Changing an antibody Fv against an Actinophytocola STAS domain-containing protein

Target sequence: MQTPANAGTGPDGAPGADAGPVRAVNEANPASQQIDVEIEQTGSGAVVLHVAGEIDLLTANYLGERLREQLEPAKGALVLDLTAVSFLGSAGLAEIVAISQAAGQDKAKLALVATNRAVLRPLEVTGLSSLLSVYDTVDAALAAHSA

Starting Fv, numbered sequentially along each chain: VH: EVQLVQSGAEVKKPGASVKVSCKASGYTITDYDMYWVRQAPGQGLEWIGEILVKFGKTNFNEKFKSRATLTVDTSTSTAYLELSSLRSEDTAVYYCARVSREDYWGQGTLVTVSS VL: DIQMTQSPSSLSASVGDRVTITCKASQNIDSNLAWFQQKPGKAPKGLIRSASILQSGVPSRFSGSGSGTDFTLTISSLQPEDFATYYCQQYGDFPLTFGQGTKVEIK

This is the structural model for those sequences.
């Protein structure tokens, strides 16, 4: 239950003056308010993360943490559905590459689903579209990694 | 405070090159991509290209690809646009911009190309 | 290249008027559209991103709508500081391209 709007974040809570990013009123990753991540567990054990919003410096670490939490429980595939993403910046792309490298040894393989040019173009410019597994539907991504 | 501060106005002859600097402060320059845009006098805006600073990759409007170079010196937090083989139609104000949720632009650099 | 066509090229309006500027893309750009304001001698200032998301610090009288190919910037009640040139810009495909601009002048 959300109660007095002025109680927790009042004018005395100046961020960064004494504790920086670890203060109680400063979340470790404030991106939870800037990006939506919905996790879907499939019957096969593959995990799908449906992402909406903008992936940039403010949100990349939050997304990365959500993906890393799923590396152990996911089987066969860890699917990152980017079809509702409106922007993919270099910080986000770097995090996706790091997760892809962490996945695929002893863990589920990372698969990207993207149809939006805002996501596809950074992958093309960096040459990473040939290094990452990119599909146009979640079903295609799941099918490719089920066998 | 995030700021992008550009080098001063330049006057060049046709065939010369110009190098415009854009010094970033208030953030780490490798955290964001940088766009370069120009505006000829009395005209609209024209995108020159971008540098994906973290990856060291560039992408250009084909119009400029053979003559433009984008670089970043991370030790000085400074981005550069170099444009070679200048023509009179390259006379414009040149802007650097960090395009993100928060929109930041340099103040512009007038480059005049005249014989 | 994706062409961005703004309408009108210019308009005259009075303080308090509702102003509507349209931008049409030659191809689908989803919602990958931004609106900028520029005053003489100044750098452009971002107003709207992703077709409808207001940039921080921009007054609520500004709004954007549309997706695909047809987009609109609306100023609900024009203020003296709003007399400027407005540009749309697509960022769905390279090269990034701007509309030709719409000059909003005092009547």
């Amino acid at each position: 239950m959300q109660t007095p709007a002025n109680a927790g974040t009042g004018p005395d809570g100046a961020p960064g003056a004494d504790a920086g990013p670890v203060r109680a009123v400063n979340e470790a990753n404030p991106a939870s308010q800037q990006i939506d991540v919905e996790i879907e567990q499939t019957g096969s054990g593959a995990v799908v993360l449906h992402v909406a919003g903008e992936i940039d410096l403010l949100t990349a670490n939050y997304l990365g943490e959500r993906l890393r939490e799923q590396l152990e429980p996911a089987k066969g595939a860890l699917v990152l559905d980017l079809t509702a993403v409106s922007f993919l910046g270099s910080a986000g792309l770097a995090e996706i590459v790091a997760i892809s490298q962490a996945a695929g040894q002893d863990k589920a393989k990372l698969a990207l689903v993207a149809t939006n040019r805002a996501v596809l173009r950074p992958l093309e410019v960096t040459g990473l579209s040939s290094l990452l597994s990119v599909y146009d539907t979640v079903d295609a991504a799941l099918a490719a990694h089920s066998a | 405070e995030v700021q992008l501060v550009q080098s001063g106005a330049e006057v060049k002859k046709p065939g010369a090159s110009v190098k415009v600097s854009c010094k970033a402060s208030g953030y780490t320059i490798t955290d964001y991509d940088m766009y370069w845009v120009r505006q000829a006098p009395g005209q609209g805006l024209e995108w020159i290209g971008e540098i994906l600073v973290k990856f060291g990759k560039t992408n250009f409007n084909e119009k400029f690809k053979s003559r433009a170079t984008l670089t970043v010196d991370t030790s000085t937090s400074t981005a550069y646009l170099e444009l070679s083989s200048l023509r009179s139609e390259d006379t414009a104000v040149y802007y650097c911009a960090r395009v993100s949720r928060e929109d930041y632009w340099g103040q512009g650099t007038l480059v005049t190309v005249s014989s | 290249d994706i062409q961005m066509t703004q309408s009108p090229s210019s308009l005259s309006a009075s303080v308090g008027d509702r102003v509507t500027i349209t931008c049409k893309a030659s191809q689908n750009i989803d919602s990958n559209l931004a609106w900028f304001q520029q005053k003489p001698g100044k750098a452009p200032k971002g107003l709207i991103r992703s077709a409808s998301i207001l940039q921080s610090g921009v007054p609520s009288r500004f709004s954007g709508s549309g997706s695909g190919t047809d987009f609109t910037l609306t100023i609900s009640s024009l203020q003296p500081e709003d007399f400027a040139t407005y540009y749309c810009q697509q960022y769905g495909d390279f090269p990034l391209t701007f509309g030709q601009g719409t000059k909003v002048e005092i009547k």

Every structure and binding effect here was computed rather than measured.

1. Compared with the incumbent (the best design so far, initially the starting Fv), the mutant with leucine in place of heavy Asp31 and isoleucine in place of light Arg49 showed a large loss of predicted affinity. Asp31 had rested against target Leu57, and Arg49, a framework residue, had formed a salt bridge with target Glu54. Isoleucine cannot pair charges, a plausible cause, but no reliable pose emerged.

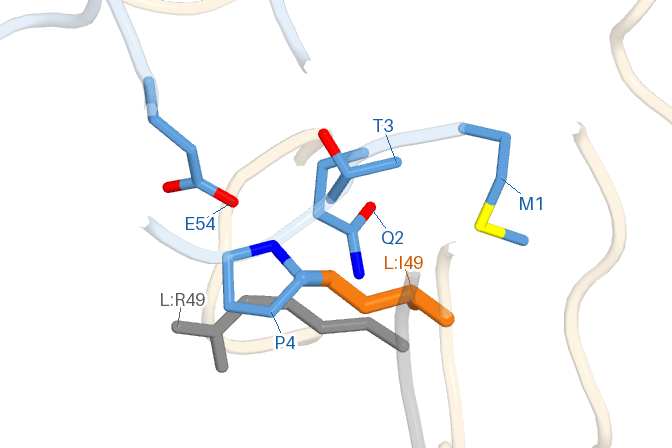
Isoleucine in place of light Arg49 near target Glu54, with the old side chain gray, the new one orange and target residues blue. Only one of the repeated predictions is pictured each time, with dashes for its possible hydrogen bonds; some don't hold up in repeat predictions, and the text doesn't count them.

2. Tyrosine in place of heavy Asn59, in CDR-H2, worsened modelled binding. Both residues touched target Val125, but the Fv shifted, bringing heavy Val99 against target Phe87. These contacts did not explain the loss.

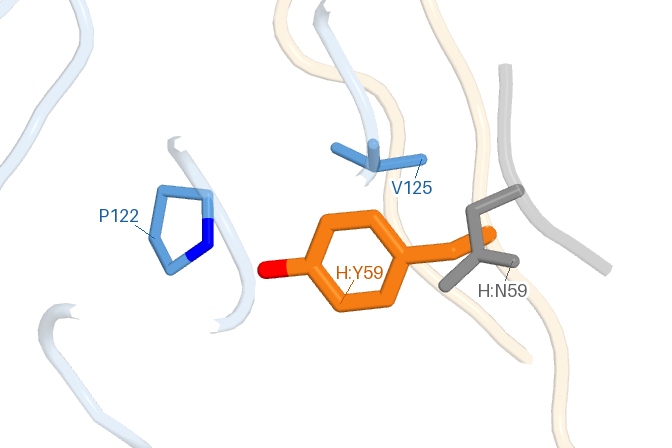
Tyrosine in place of heavy Asn59, with target Pro122 and Val125.

3. With valines in place of heavy Glu50 and Leu52, predicted binding deteriorated sharply. Leu52 had packed against target Val125, which Glu50 only grazed. Shorter, branched side chains may have fallen short of that helix, though the complex could not be modelled with confidence.

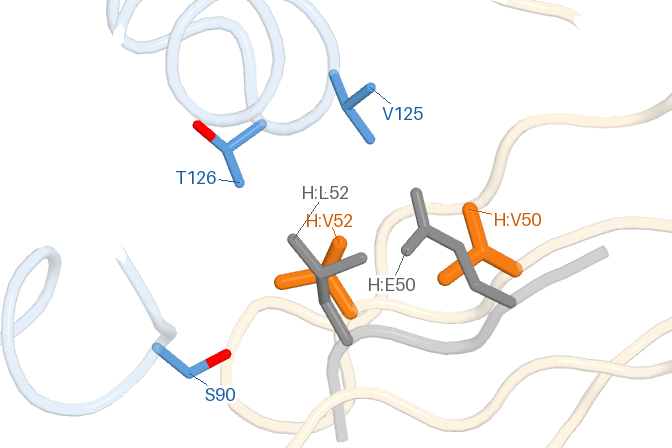
Valines in place of heavy Glu50 and Leu52, with target Ser90, Val125 and Thr126.

4. The mutant with serines in place of heavy Arg101 and light Asp93 was a far worse predicted binder than the incumbent. Arg101, in CDR-H3, had formed salt bridges with target Glu54 and Asp56 and a hydrogen bond to the Glu54 backbone. Asp93, in CDR-L3, had paired with target Arg117. Removing charge pairs at both sites probably explained why no dependable pose remained.

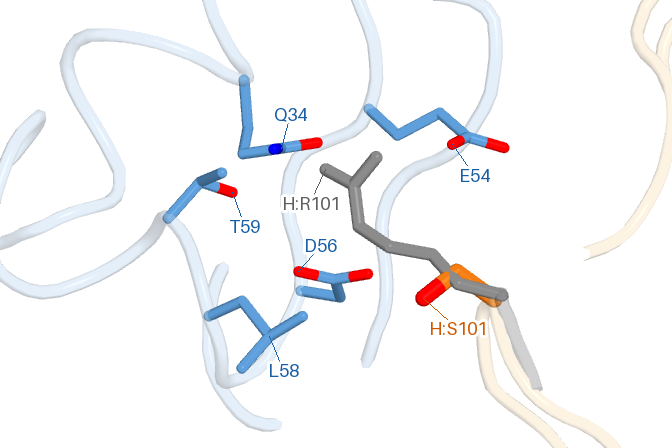
Serine in place of heavy Arg101, laid onto the earlier pose, with target Glu54 and Asp56.

5. Against the incumbent, the Fv carrying proline in place of heavy Arg101 lost predicted affinity. Proline leaned on target Asp56 and Leu58 but offered neither charge nor hydrogen-bond donor. In the shifted pose, heavy Ser100 met target Phe87 and light Ser50 hydrogen-bonded to target Ser86, apparently too little to replace arginine's hold on the acidic loop.

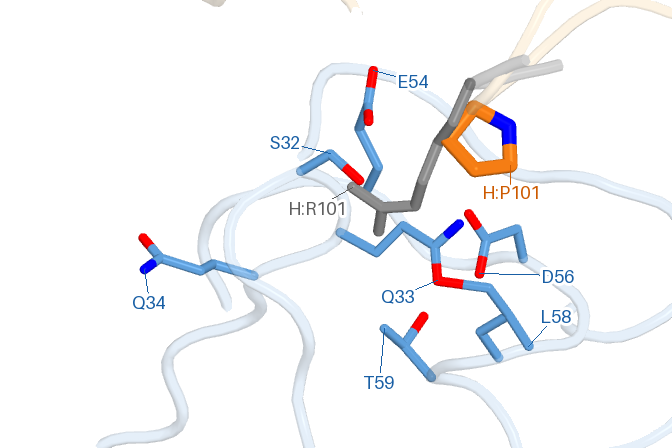
Proline in place of heavy Arg101, with target Glu54, Asp56 and Leu58.

6. Aspartate in place of heavy Glu50, together with tyrosine in place of heavy Phe55, greatly worsened modelled binding. Phe55 had nestled among target Ser90, Leu93, Ala94, Thr126 and Leu128, a largely nonpolar helical patch where an added hydroxyl could be costly to bury. Without a credible pose, the shortened acid could not be excluded as a cause.

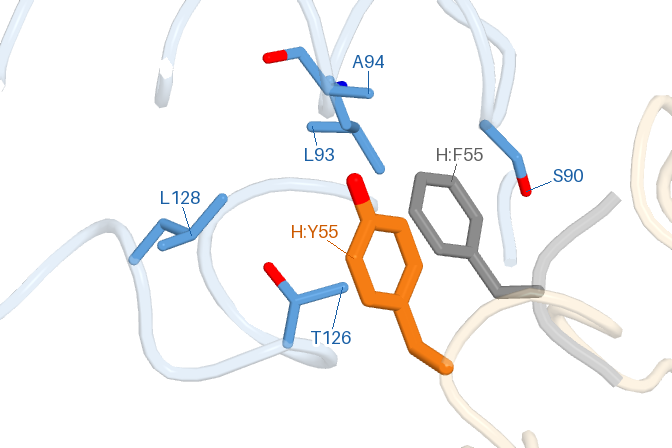
Tyrosine in place of heavy Phe55, with target Ser90, Leu93, Ala94, Thr126 and Leu128.

7. For isoleucine in place of heavy Phe55 and glutamine in place of heavy Arg101, the prediction was much weaker binding. The model found no settled arrangement. Isoleucine is hydrophobic but lacks the broad ring that had covered the target Leu93 patch, while glutamine cannot form salt bridges with target Glu54 and Asp56.

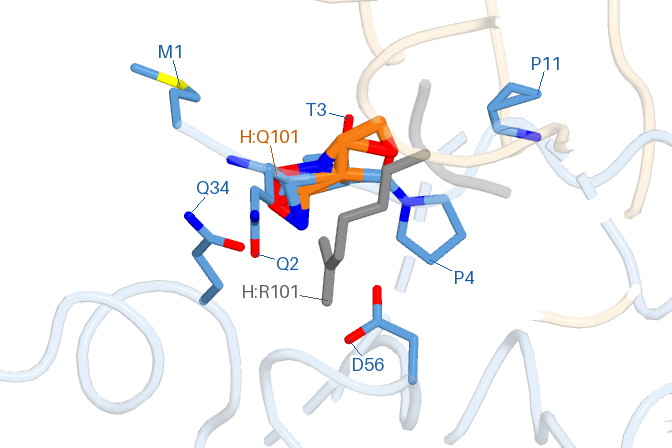
Glutamine in place of heavy Arg101, with target Gln34 and Asp56.

8. The mutant with tyrosine in place of heavy Phe55 and histidine in place of light Arg49 was expected to bind far worse than the incumbent. Its placement was uncertain. Histidine, short and mostly neutral, seemed a poor partner for target Glu54, but Tyr55, shared with mutant 6, was also suspect.

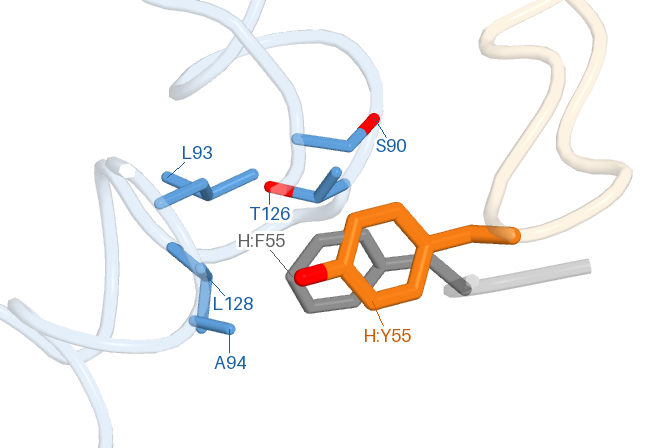
Tyrosine in place of heavy Phe55, with target Leu93, Thr126 and Leu128.

9. Relative to the incumbent, the Fv with leucine in place of heavy Lys54 and glycine in place of heavy Phe55 showed a steep drop in computed affinity. Lys54 had lain against target Ala94, which leucine might also manage, whereas glycine had no side chain to fill the ring's site. No trustworthy pose supported that reading.

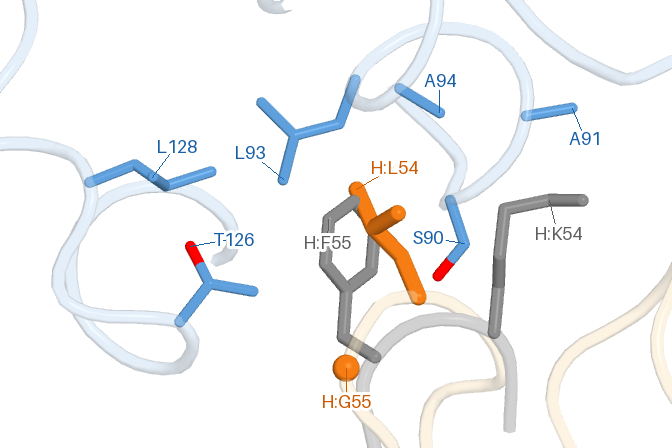
Leucine and glycine in place of heavy Lys54 and Phe55, laid onto the earlier pose, with target Leu93, Ala94 and Leu128.

10. Phenylalanine in place of light Gly92, with glutamine in place of light Asp93, made modelled binding much worse. Gly92 had only brushed target Arg117 and Arg121. The changes added bulk there and removed the charge that paired with Arg117, and the unresolved pose left their effects inseparable.

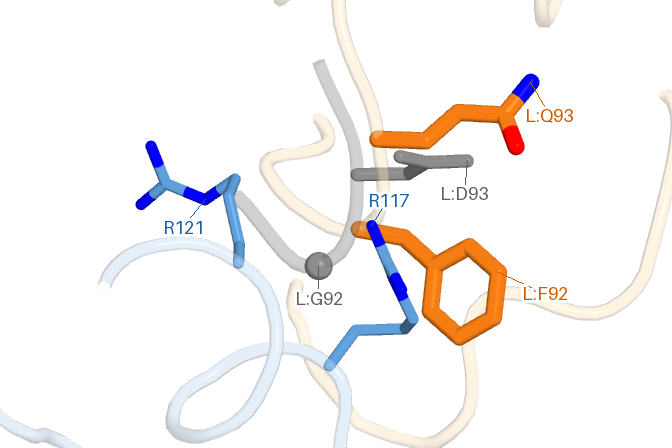
Phenylalanine and glutamine in place of light Gly92 and Asp93, with target Arg117 and Arg121.

11. With glycine in place of heavy Ser100 and tyrosine in place of light Gly92, predicted binding improved. Tyr92 packed against target Arg117, and its backbone hydrogen-bonded to target Arg121. Neither residue at heavy 100 made steady contact, but the pose moved and neighboring Val99 reached target Phe87. Either change could have helped, and both were carried forward in the new incumbent.

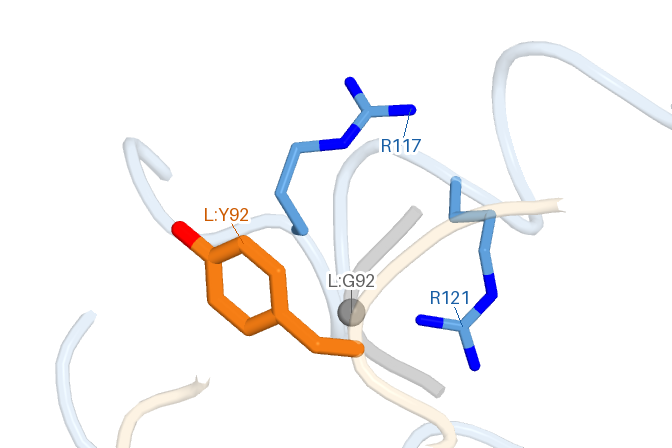
Tyrosine in place of light Gly92, with target Arg117 and Arg121.

12. The mutant with tyrosine in place of heavy Glu102 was a much poorer predicted binder than the incumbent. Glu102 had no lasting target contact, whereas tyrosine met target Pro11, Asp12 and Leu58. The Fv also moved, so the added contacts may have come at the expense of overall fit.

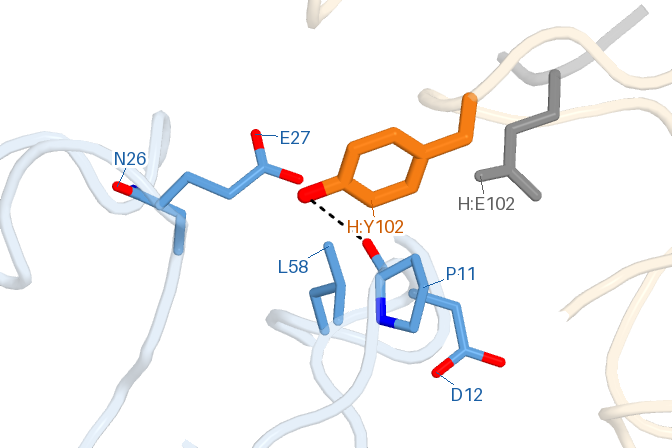
Tyrosine in place of heavy Glu102, with target Pro11, Asp12 and Leu58.

13. Compared with the incumbent, the Fv carrying glutamine in place of light Ile53 and tyrosine in place of light Asp93 lost much of its predicted affinity. Position 53 went from no steady contact to skimming target Glu54, and Tyr93 hardly reached target Arg121. The salt bridge to target Arg117 disappeared, and the shifted pose separated heavy Val99 from target Phe87, both plausible costs.

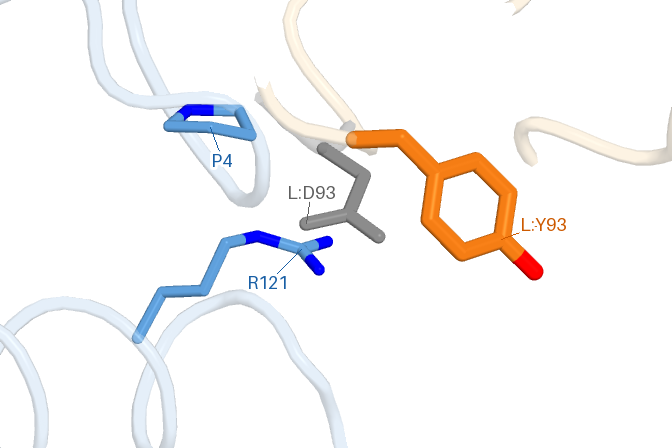
Tyrosine in place of light Asp93, with the old binder laid onto the new pose, beside target Pro4 and Arg121.

14. Aspartate in place of heavy Glu50, this time alone, weakened modelled binding. Glutamate's faint contact with target Val125 vanished, the Fv shifted, and heavy Leu52 and light Phe94 both came off Val125. With the charge unchanged, side-chain length seemed to matter.

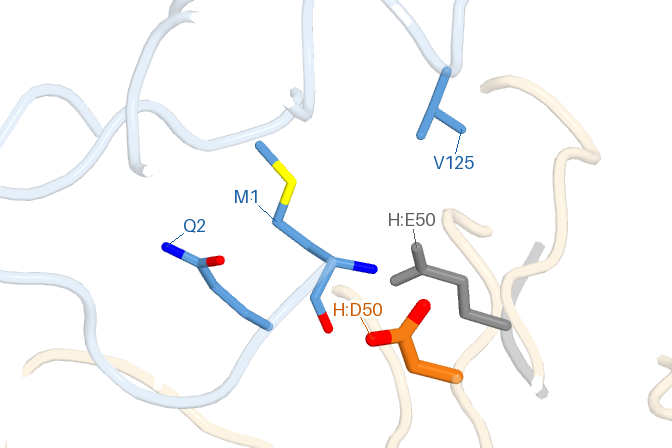
Aspartate in place of heavy Glu50, with target Val125.

15. For histidine in place of heavy Phe55 and leucine in place of light Phe94, predicted binding fell sharply. Phe94 had packed against target Arg121 and Val125. A polar histidine ring probably suited the target Leu93 patch poorly, but there was no convincing pose, and leucine's share was unknown.

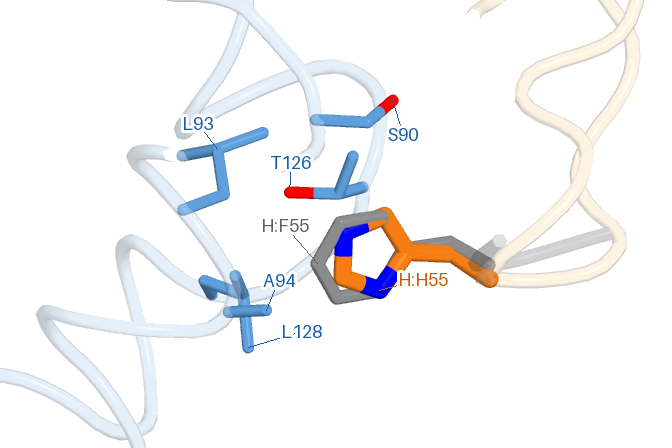
Histidine in place of heavy Phe55, with target Leu93, Ala94 and Leu128.

16. The mutant with serine in place of light Phe94 was a better predicted binder than the incumbent, and replaced it. Serine gave up target Val125 and scarcely touched target Arg121. However, heavy Glu50 gained a salt bridge with Arg121, heavy Leu52 met target Pro122, and light Asn32 hydrogen-bonded to target Asn116. Removing the ring may have given Arg121 room to reach the glutamate.

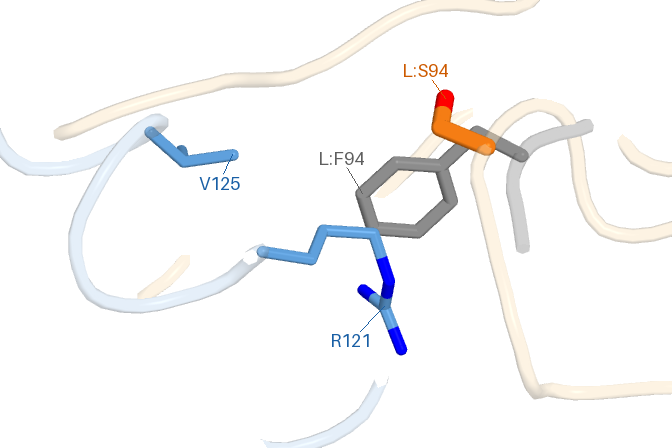
Serine in place of light Phe94, with target Arg121 and Val125.

17. Against the incumbent, the Fv with aspartate in place of heavy Gly56 and asparagine in place of light Tyr92 gained predicted affinity, and both changes were kept. Heavy 56 made no steady contact before or after. Asn92 still packed against target Arg117, and its backbone hydrogen-bonded to that residue, whereas Tyr92's had by then bonded to the target Ala118 backbone. Light Asp93 lost its packing on Arg117 but kept the salt bridge. These contacts did not clearly explain the gain.

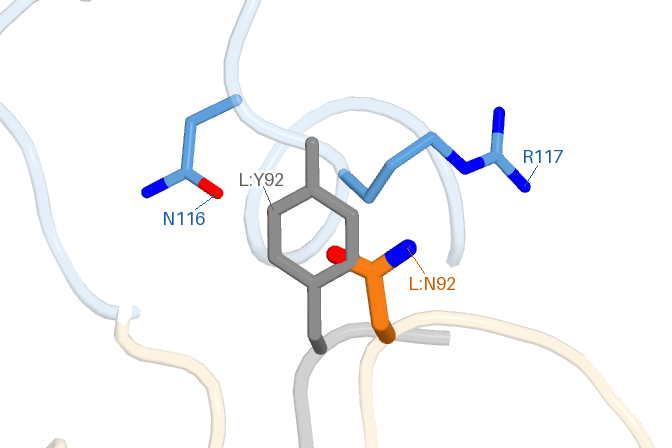
Asparagine in place of light Tyr92, with target Asn116 and Arg117.

Mutant 17 was the best design overall, with a confidently modelled interface and far stronger predicted binding than the start. It carried heavy Asp56 and Gly100 and light Asn92 and Ser94.

Final Fv: VH: EVQLVQSGAEVKKPGASVKVSCKASGYTITDYDMYWVRQAPGQGLEWIGEILVKFDKTNFNEKFKSRATLTVDTSTSTAYLELSSLRSEDTAVYYCARVGREDYWGQGTLVTVSS VL: DIQMTQSPSSLSASVGDRVTITCKASQNIDSNLAWFQQKPGKAPKGLIRSASILQSGVPSRFSGSGSGTDFTLTISSLQPEDFATYYCQQYNDSPLTFGQGTKVEIK

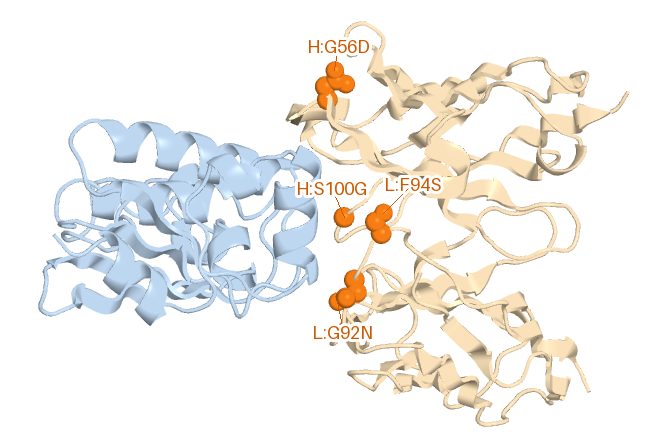
The final complex, with the target pale blue, the binder pale orange and side chains that differ from the start as orange spheres.

The predictions favored positive charge at the target's acidic loop: heavy Arg101 against Glu54 and Asp56, and light Arg49 against Glu54. They favored acids opposite its arginines: light Asp93 for Arg117, and the full length of heavy Glu50 for Arg121. Nonpolar contacts came from heavy Phe55 in the target's Leu93, Ala94 and Leu128 patch, heavy Leu52 on target Val125 and heavy Val99 on target Phe87. Heavy Asp33 and light Asn32 supplied hydrogen bonds to target Ser90 and Asn116.

The models preferred small, polar serine to phenylalanine at light 94, and accepted either tyrosine or asparagine at light 92. They argued against tyrosine at heavy 59 or 102, proline at heavy 101 and a shorter acid at heavy 50. Every mutant replacing heavy Phe55, light Arg49 or light Asp93 also fared badly, but always with a second change, so the case for keeping those three was less direct.